# A minibinder against an acidic face of a MarR regulator

How does a small protein grip a surface made largely of carboxylates and alanines? The acids are costly to strip of water, and the alanines offer little more than methyl groups to lean on. That is the problem at this site on a DNA-binding MarR family transcriptional regulator from Actinomycetes.

The target sequence: MAVDSEPERLGLRYLTLAYRVRKVVDKHMASSGLSLARWKVLEILDAKGSIRQKALARELGFAERSITQAVESLASDRLVERRPDPADGRAKLVTLTDEGAAALAAGTEAGAEVLQRIFGTLDRKQLASLDKLLNVIDDAAGEN

The starting 88-residue binder: SIEGRIRELLSRDNERGRVAIVAYIYRRLRPRLNRAIYRLIYRFWVEAAKGPTDEAIEALEELIRIVAEAYGMSEEEVFREIVAKVRS

A model of the two together, with the target as the first chain:
């Protein structure tokens, strides 16, 4: 049986592993009402405060329909709120609620705990080596 | 003394009260969050859902001390702000 090239084999293995790690993180964040995707929306709102829904879409790289659905879902769970922008009544401002802040705090720890358990199996030298390799791969994958 | 008042506050046990406490603490400590503070907030969150357990009270007492130290406030002043937030 022929052996695939190492870059191709390792690349496919990397993609499979990334998918599995993402799923574990999402599972552990679920008790806070979050996934990694929902966590990222709340994190941006926490960092930037009240911002326009279109600006939030740009920060996330979402199409306008996708951000509308995400914000509606989060608002339905009381994690964010929407209100008209006083400066332009047609624009919507999105703000993190107290419920959202609590979910963000709990979910951040839940996610961090999982990542610490998984990546904490590596010692400091191994983590530094992995970080260097990930930077090389990230640079090669860049869209410029 | 503050322990007994915390126990009474948590004995009213509703999700709104726990959310208000966590949101207050999180937002006050945002500039200095680290893993120890996140773990303490999470411990409070999980334990307070069970009721006014010793673990929930201890976690909140420690968080109050951290906020008080960070802002040059007394623990009593921090507790009063928490009560006000819960009641708002």
């Amino acid at each position: 049986m022929a052996v695939d090239s190492e870059p191709e084999r390792l690349g496919l293995r990397y993609l499979t592993l990334a998918y599995r790690v993402r799923k574990v993180v999402d599972k552990h964040m679920a008790s806070s009402g979050l996934s990694l995707a929902r966590w990222k929306v709340l994190e941006i709102l926490d960092a930037k405060g009240s911002i326009r829904q279109k600006a939030l879409a740009r920060e996330l790289g979402f199409a306008e329909r996708s951000i509308t659905q995400a914000v509606e879902s989060l608002a339905s769970d009381r994690l964010v709120e929407r209100r008209p922008d006083p400066a332009d009544g047609r624009a919507k401002l999105v703000t993190l609620t107290d419920e959202g802040a609590a979910a963000l705090a709990a979910g951040t720890e839940a996610g961090a705990e999982v990542l610490q358990r998984i990546f904490g199996t590596l010692d400091r030298k191994q983590l530094a080596s992995l970080d260097k390799l990930l930077n090389v791969i990230d640079d090669a994958a860049g869209e410029n | 003394s503050i322990e007994g008042r915390i126990r009474e506050l948590l004995s009213r046990d509703n999700e709104r009260g726990r959310v208000a406490i966590v949101a207050y603490i999180y937002r006050r400590l945002r500039p200095r969050l680290n893993r120890a503070i996140y773990r303490l907030i999470y411990r409070f969150w999980v334990e307070a859902a069970k009721g006014p357990t010793d673990e929930a009270i201890e976690a909140l007492e420690e968080l109050i001390r951290i906020v008080a130290e960070a802002y040059g406030m007394s623990e009593e002043e921090v507790f009063r702000e928490i009560v006000a937030k819960v009641r708002s």

The site is mainly one target helix, from Asp98 to Gln116, with Asp46 alongside. Binder helix 2 covers target Asp46, Asp98 and Ala102, helix 3 lies further along around target Glu109, and helix 5 sends Lys85 toward target Asp98. Every structure and every effect on binding here comes from a computational prediction, and none is measured.

## Helix 3 and the target's carboxylates

Trial 1 changes binder Arg35 to Lys, and computed binding stays about level. On helix 3, the arginine forms a salt bridge with target Glu109 and rests against Ala112. Lysine keeps the bridge and gives up the packing, while binder Trp45 picks up target Ala102. Either cation seems to serve, and the starting design remains the running best.

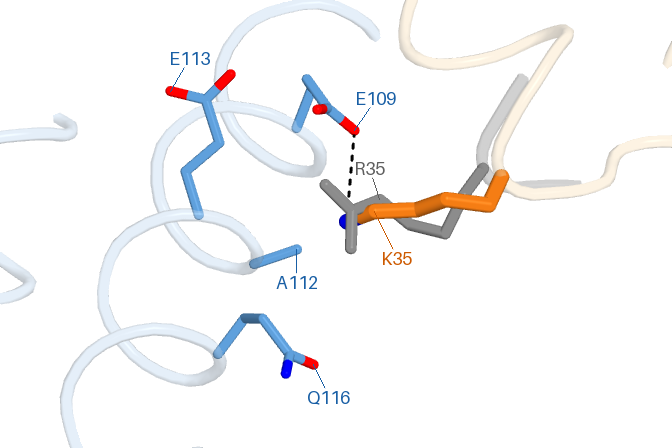
Binder Arg35 to Lys near target Glu109 and Ala112, with the old side chain gray, the new one orange and target residues blue. Throughout, dashed lines are the polar contacts of just the one model drawn; the discussion ignores those that don't recur across predictions.

Trial 2 makes two helix 3 edits, Tyr38 to Met and Tyr42 to Arg, and is predicted to bind more weakly. Methionine stays against target Glu109 but trades Thr108 for Ala105. Arg42 leaves target Ala106, reaches Ala110 and pairs with Glu113. The new salt bridge apparently cannot make up for removing two aromatic rings, and neither edit is kept.

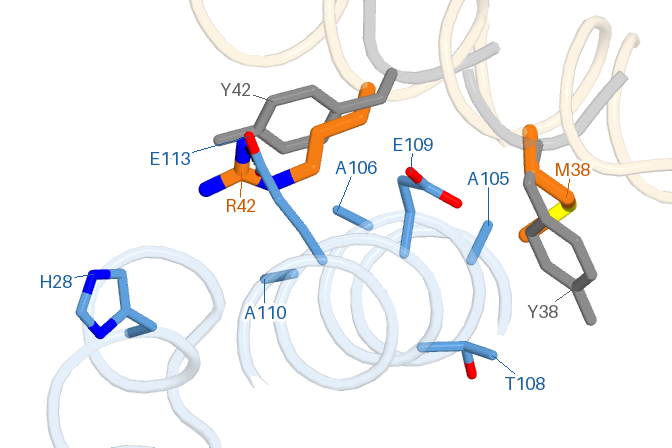
Binder Tyr38 to Met and Tyr42 to Arg beside target Ala105, Ala106, Thr108, Glu109 and Glu113.

In trial 3, the binder takes Arg27 to Ala, Arg30 to Ser and Arg35 to Ala, and computed binding goes down sharply. These arginines pair with target Asp98, Asp46 and Glu109 respectively, and Arg27 also hydrogen bonds to the target backbone at Leu96 and Thr97. The variant cannot be placed reliably and is dropped. Lost charge pairing is a likely cause, though no single position can be blamed.

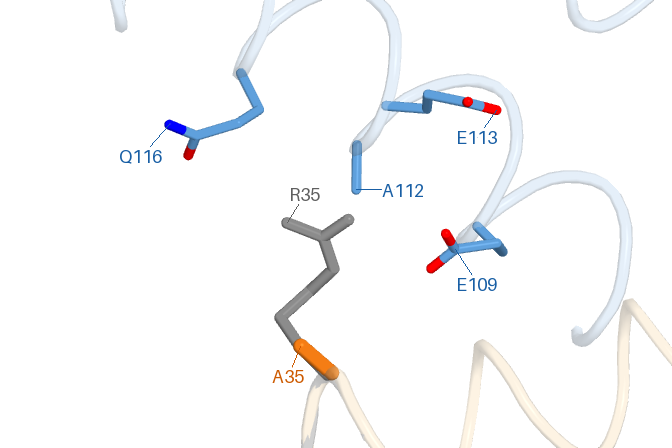
Binder Arg35 to Ala, overlaid on the earlier design's pose, near target Glu109 and Ala112.

## Helix 2, from target Asp98 to Asp46

Trial 4 combines binder Glu8 to Arg, Ala20 to Val and Tyr42 to Arg, a set that is expected to hurt. Position 8, on helix 1, has no lasting contact either way, and Val20 only grazes target Asp98. Arg42 keeps target Glu109 but loses Ala106, and the bridge from binder Lys85 to target Asp98 disappears. Either loss could matter, and the starting design stands.

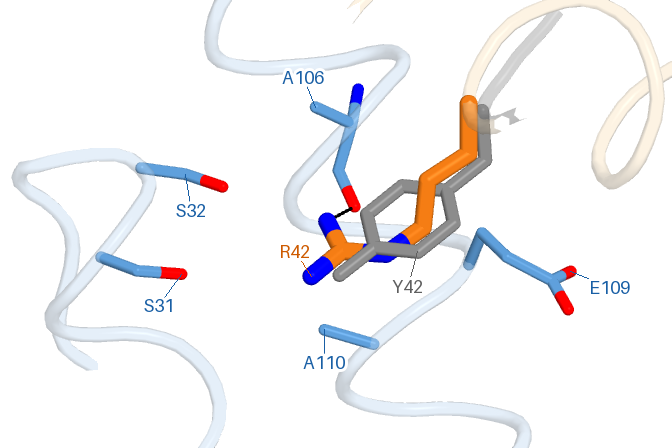
Binder Tyr42 to Arg near target Ala106, Glu109 and Ala110.

Trial 5 changes binder Ala20 to Leu, which is predicted to strengthen binding. Alanine makes no stable contact from this spot on helix 2, whereas leucine lies against target Asp98, and binder Trp45 gains target Ala102. The Trp45 contact also appears in trial 1 without benefit, so leucine's longer reach is the likelier explanation. Leu20 is carried forward.

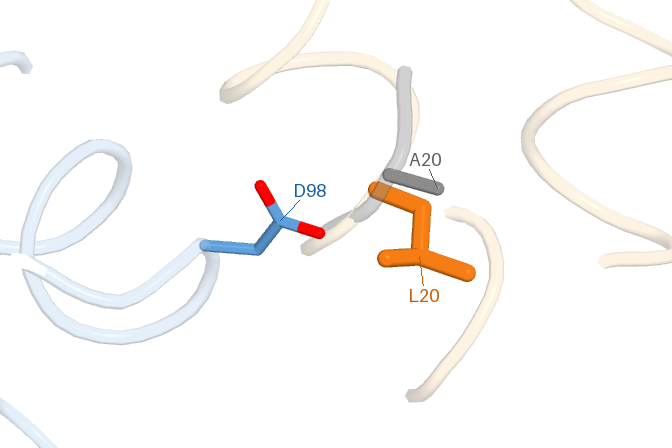
Binder Ala20 to Leu beside target Asp98.

With binder Asn14 to Gly and Arg30 to Lys in trial 6, computed binding goes up. Position 14 sits in a loop off the interface. Lys30 retains the arginine's salt bridge to target Asp46 and the hydrogen bond to its backbone, with less packing. These contacts do not explain the gain, although glycine may ease the loop's turn. Both edits join the running best.

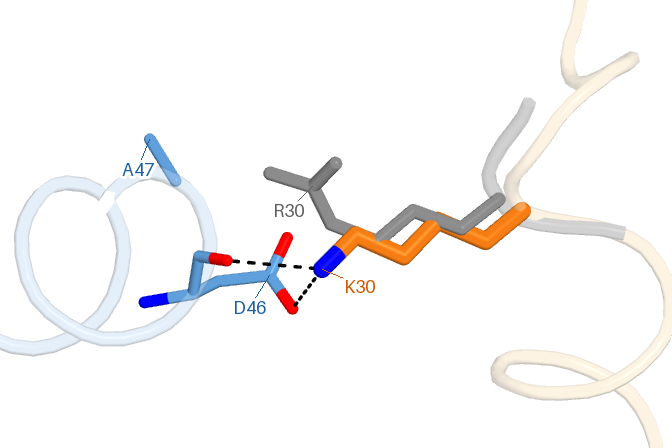
Binder Arg30 to Lys beside target Asp46 and Ala47.

## Helices 2 and 3 along the target helix

Trial 7 brings binder Val22 to Ile, Lys30 to Arg and Tyr38 to Arg, and is predicted to bind much more weakly. Ile22 still meets target Ala102, and Arg30 still pairs with target Asp46. The clearest change is at binder position 38, which exchanges packing against target Thr108 and Glu109 for a bridge to Glu109. That acid already has cationic partners, so another may be poor compensation for the ring. The edits are discarded.

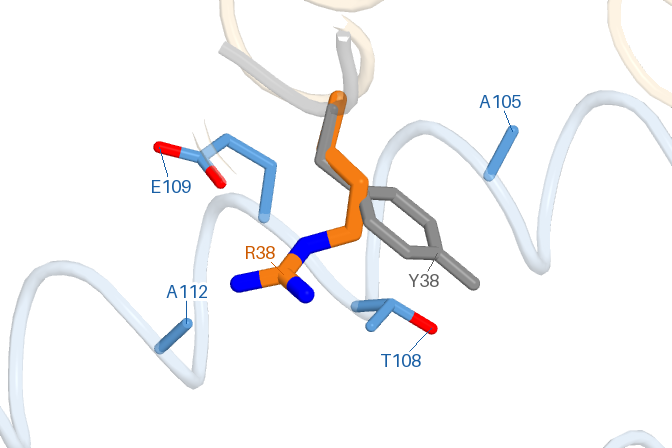
Binder Tyr38 to Arg near target Ala105, Thr108, Glu109 and Ala112.

Trial 8 tries binder Val22 to Trp, Tyr38 to Leu and Arg39 to Asn, which together are expected to hurt badly. No dependable complex emerges, so only the old contacts offer clues. Tryptophan may be too bulky where valine meets target Ala102, leucine removes the ring over target Thr108, and asparagine cannot replace the salt bridge to target Glu109. None is retained.

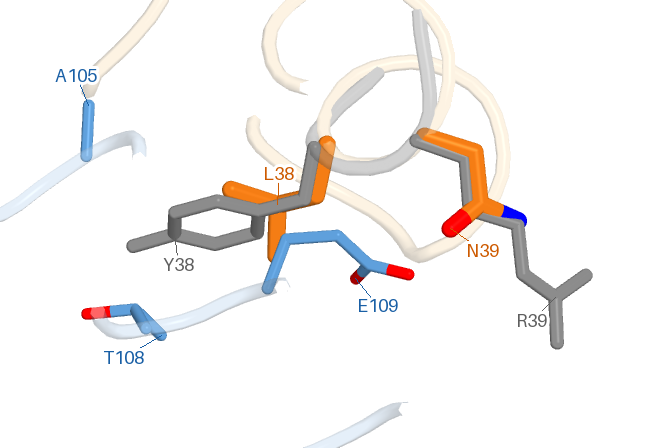
Binder Tyr38 to Leu and Arg39 to Asn, overlaid on the earlier pose, near target Thr108 and Glu109.

In trial 9, the binder edits are Leu20 to Ile, Arg27 to Glu and Arg39 to Tyr, and computed binding goes down steeply. The binding geometry is again uncertain. In the old arrangement, Glu27 would face a like charge in target Asp98, with no side-chain donor for the nearby backbone. Tyr39 would forfeit a bridge to target Glu109, and Ile20 might fit differently against target Asp98. The running best is unchanged.

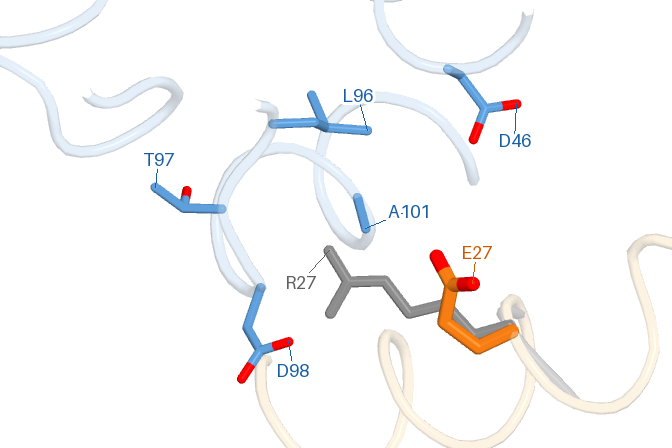
Binder Arg27 to Glu, overlaid on the earlier pose, near target Leu96, Thr97 and Asp98.

## The binder surface around the interface

Trial 10 changes binder Arg32 to Glu and leaves predicted binding essentially unchanged. Although this position is on helix 2, neither side chain engages the target consistently, which probably explains why a charge reversal is tolerated. The running best keeps its arginine.

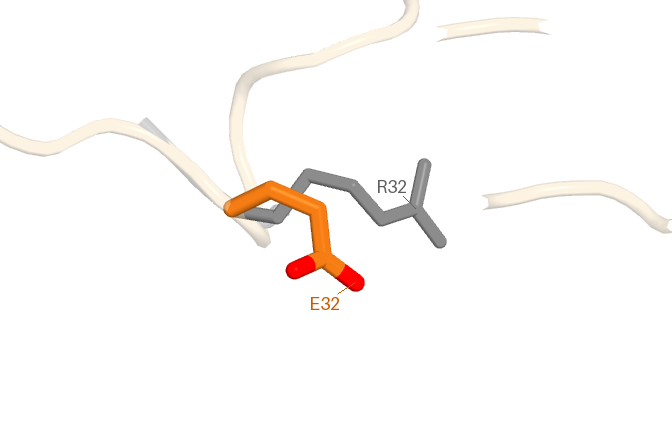
Binder Arg32 to Glu, with no target residue close enough to draw.

Trial 11 groups binder Asp13 to His, Arg32 to Glu and Arg87 to Glu, and is predicted to bind more tightly. These positions, on helices 1, 2 and 5, make no persistent target contact before or after. Elsewhere, binder Arg35 settles against target Ala112, but the contacts explain little. A less positive surface might subtly alter the helical bundle, though Glu32 alone makes no clear difference. All three edits are carried forward.

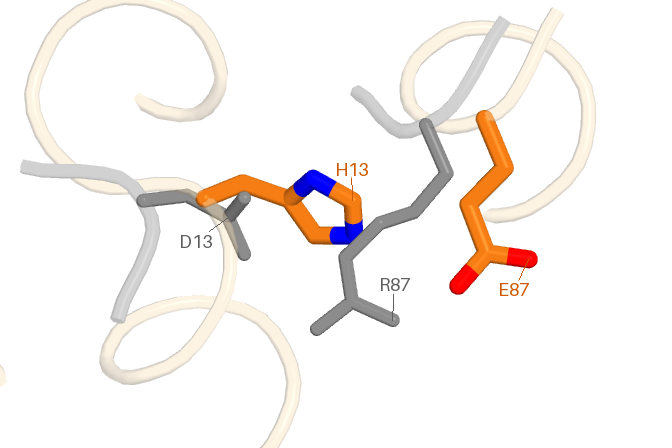
Binder Asp13 to His and Arg87 to Glu, with no target residue within drawing range.

## Side chains facing target Asp46, Asp98 and Ala106

Trial 12 pairs binder Lys30 to Arg with Tyr42 to Arg, and is predicted to weaken binding greatly. Arg30 holds the salt bridge to target Asp46 but loses the backbone hydrogen bond and packing that lysine now makes there. Arg42 again gains target Glu113 at the expense of Ala106. Close fit seems to count for more than an added ion pair, and both edits are set aside.

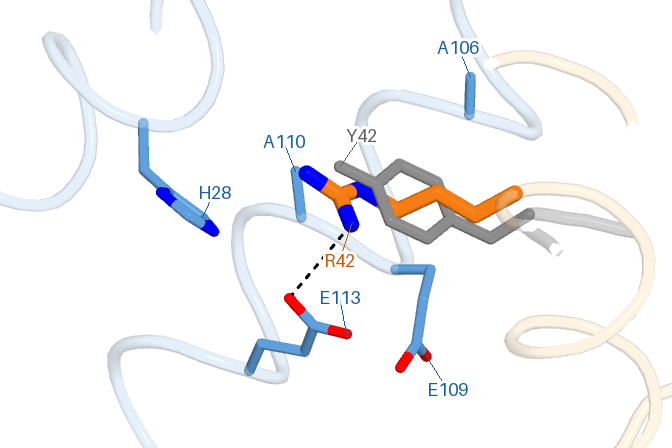
Binder Tyr42 to Arg among target Ala106, Glu109, Ala110 and Glu113.

For trial 13, the edits are binder Arg27 to Ala and Lys85 to Met, and computed binding goes far down. Together they remove both cationic partners of target Asp98, along with the hydrogen bonds to the backbone of target Leu96 and Thr97. No trustworthy docked arrangement remains, suggesting that this cluster anchors the binder. The running best keeps both cations.

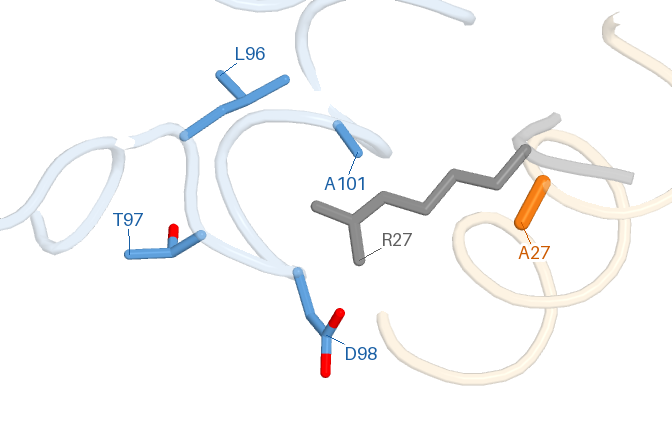
Binder Arg27 to Ala near target Leu96, Thr97, Asp98 and Ala101.

Trial 14 makes one binder edit, Ala23 to Thr, which is expected to hurt severely. Alanine sits against target Asp98, and threonine keeps that contact while adding a hydrogen bond to its backbone. However, binder Arg27, a helical turn away, loses its bonds to target Leu96 and Thr97, and binder Lys30 loses its packing against target Asp46. The branched side chain probably wedges helix 2 out of position, so alanine stays.

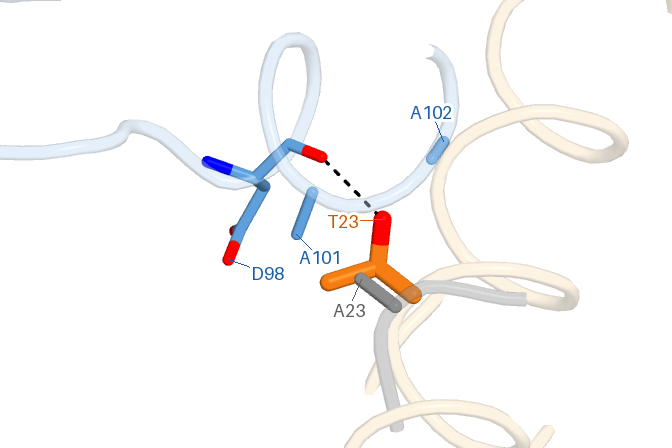
Binder Ala23 to Thr beside target Asp98, Ala101 and Ala102.

Trial 15 changes binder Lys30 to Arg and Lys85 to Arg, and the variant is predicted to bind more weakly. The salt bridges to target Asp46 and Asp98 survive, as does the hydrogen bond to the Asp46 backbone. Packing at binder position 30 is lost, but that also happens in trial 6, so it is a thin explanation. Both lysines remain.

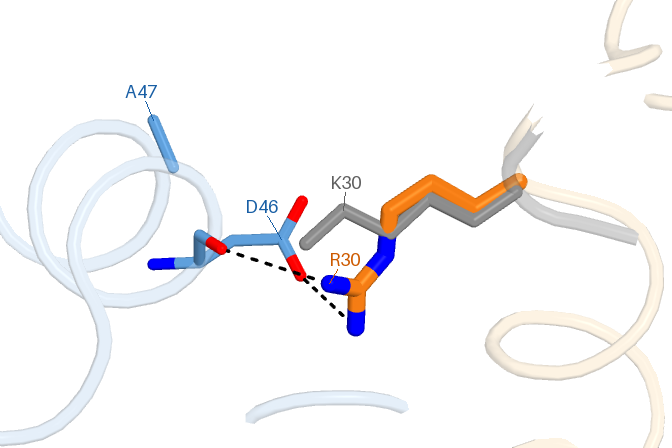
Binder Lys30 to Arg next to target Asp46 and Ala47.

In trial 16, binder Tyr26 to Leu comes with Lys30 to Arg, and computed binding goes down heavily. Tyr26 hydrogen bonds to target Asp46 while lying against Asp46, Leu104 and Ala105. Leucine has neither the hydroxyl nor the reach, which plausibly contributes, but the variant has no reliable placement to inspect and position 30 changes too. It is not taken forward.

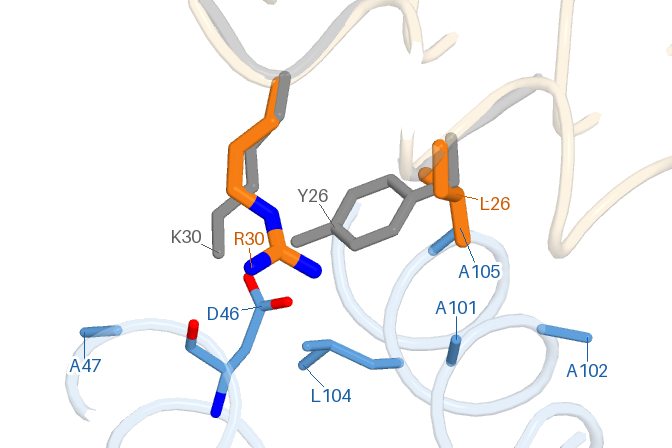
Binder Tyr26 to Leu and Lys30 to Arg, overlaid on the earlier pose, near target Asp46, Leu104 and Ala105.

Trial 17 tests binder Val19 to Gly with Tyr42 to Arg, a pair predicted to weaken binding by a wide margin. Valine rests on target Glu99, whereas glycine merely brushes Asp98 and Ala102 and may loosen binder helix 2. Arg42 swaps target Ala106 for Glu113, and binder Arg35 lifts off target Ala112. Packing thus appears to suffer on both helices, and neither edit is adopted.

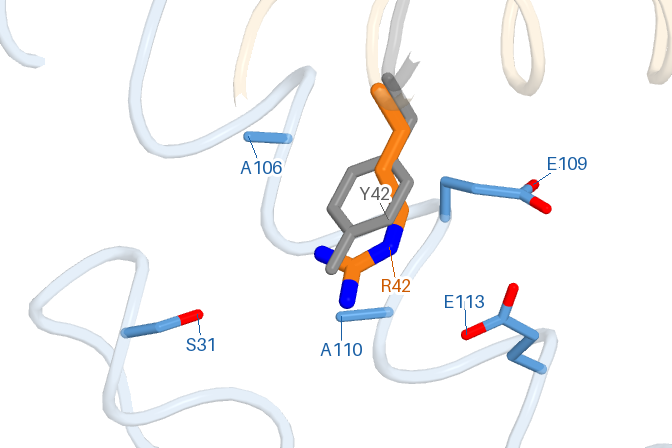
Binder Tyr42 to Arg alongside target Ala106, Glu109, Ala110 and Glu113.

Trial 18 changes binder Gly14 to Asn, Lys30 to Arg and Glu87 to Arg, and computed binding goes down. All three restore starting residues. Positions 14 and 87 stay off the target, while Arg30 keeps the packing and salt bridge at target Asp46 but lacks the backbone hydrogen bond. The result agrees with trials 6 and 11 without isolating a cause, and the running best holds.

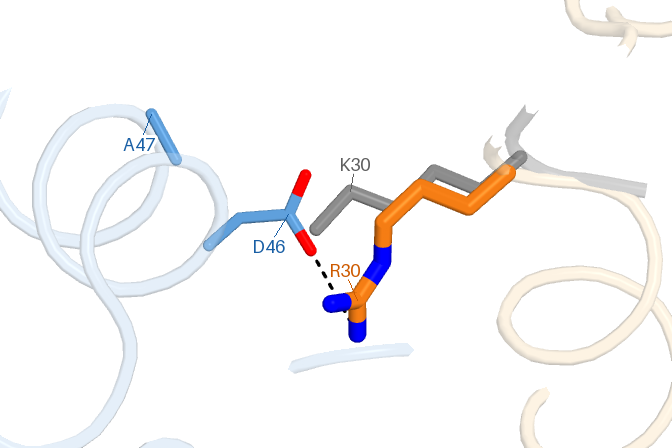
Binder Lys30 to Arg with target Asp46 and Ala47.

## The whole interface

The best design overall comes from trial 11 and is predicted to bind far more tightly than the start. It carries Asp13 to His, Asn14 to Gly, Ala20 to Leu, Arg30 to Lys, Arg32 to Glu and Arg87 to Glu, and its interface is modelled with confidence.

Its sequence: SIEGRIRELLSRHGERGRVLIVAYIYRRLKPELNRAIYRLIYRFWVEAAKGPTDEAIEALEELIRIVAEAYGMSEEEVFREIVAKVES

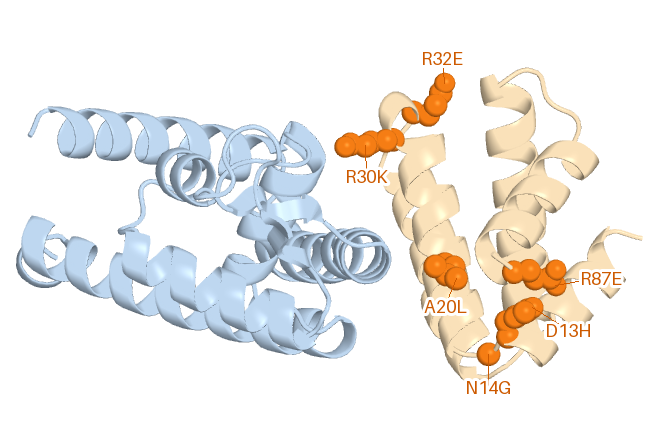
The final complex, with the target pale blue, the binder pale orange and side chains that differ from the start as orange spheres.

The predictions favor a binder that meets the site's main acids with well-placed cations: Arg27 and Lys85 at target Asp98, Lys30 at target Asp46, and Arg39 plus either Arg or Lys at position 35 for target Glu109. Arg27 also holds the target backbone. Lysine looks preferable to arginine at binder position 30, although that exchange is never tested alone.

Between the charges, they favor close packing. On binder helix 2, that means leucine at 20, valines at 19 and 22, a small alanine at 23, and Tyr26 linking target Asp46 to the main target helix. On helix 3, the rings of Tyr38, Tyr42 and Trp45 cover target Thr108 and the alanines. Of these packing preferences, only those at 20 and 23 rest on single edits, and Trp45 is never varied. The predictions argue against stripping the cations from around target Asp98, crowding binder position 23, or trading an interface tyrosine for arginine, even when the trade adds a salt bridge.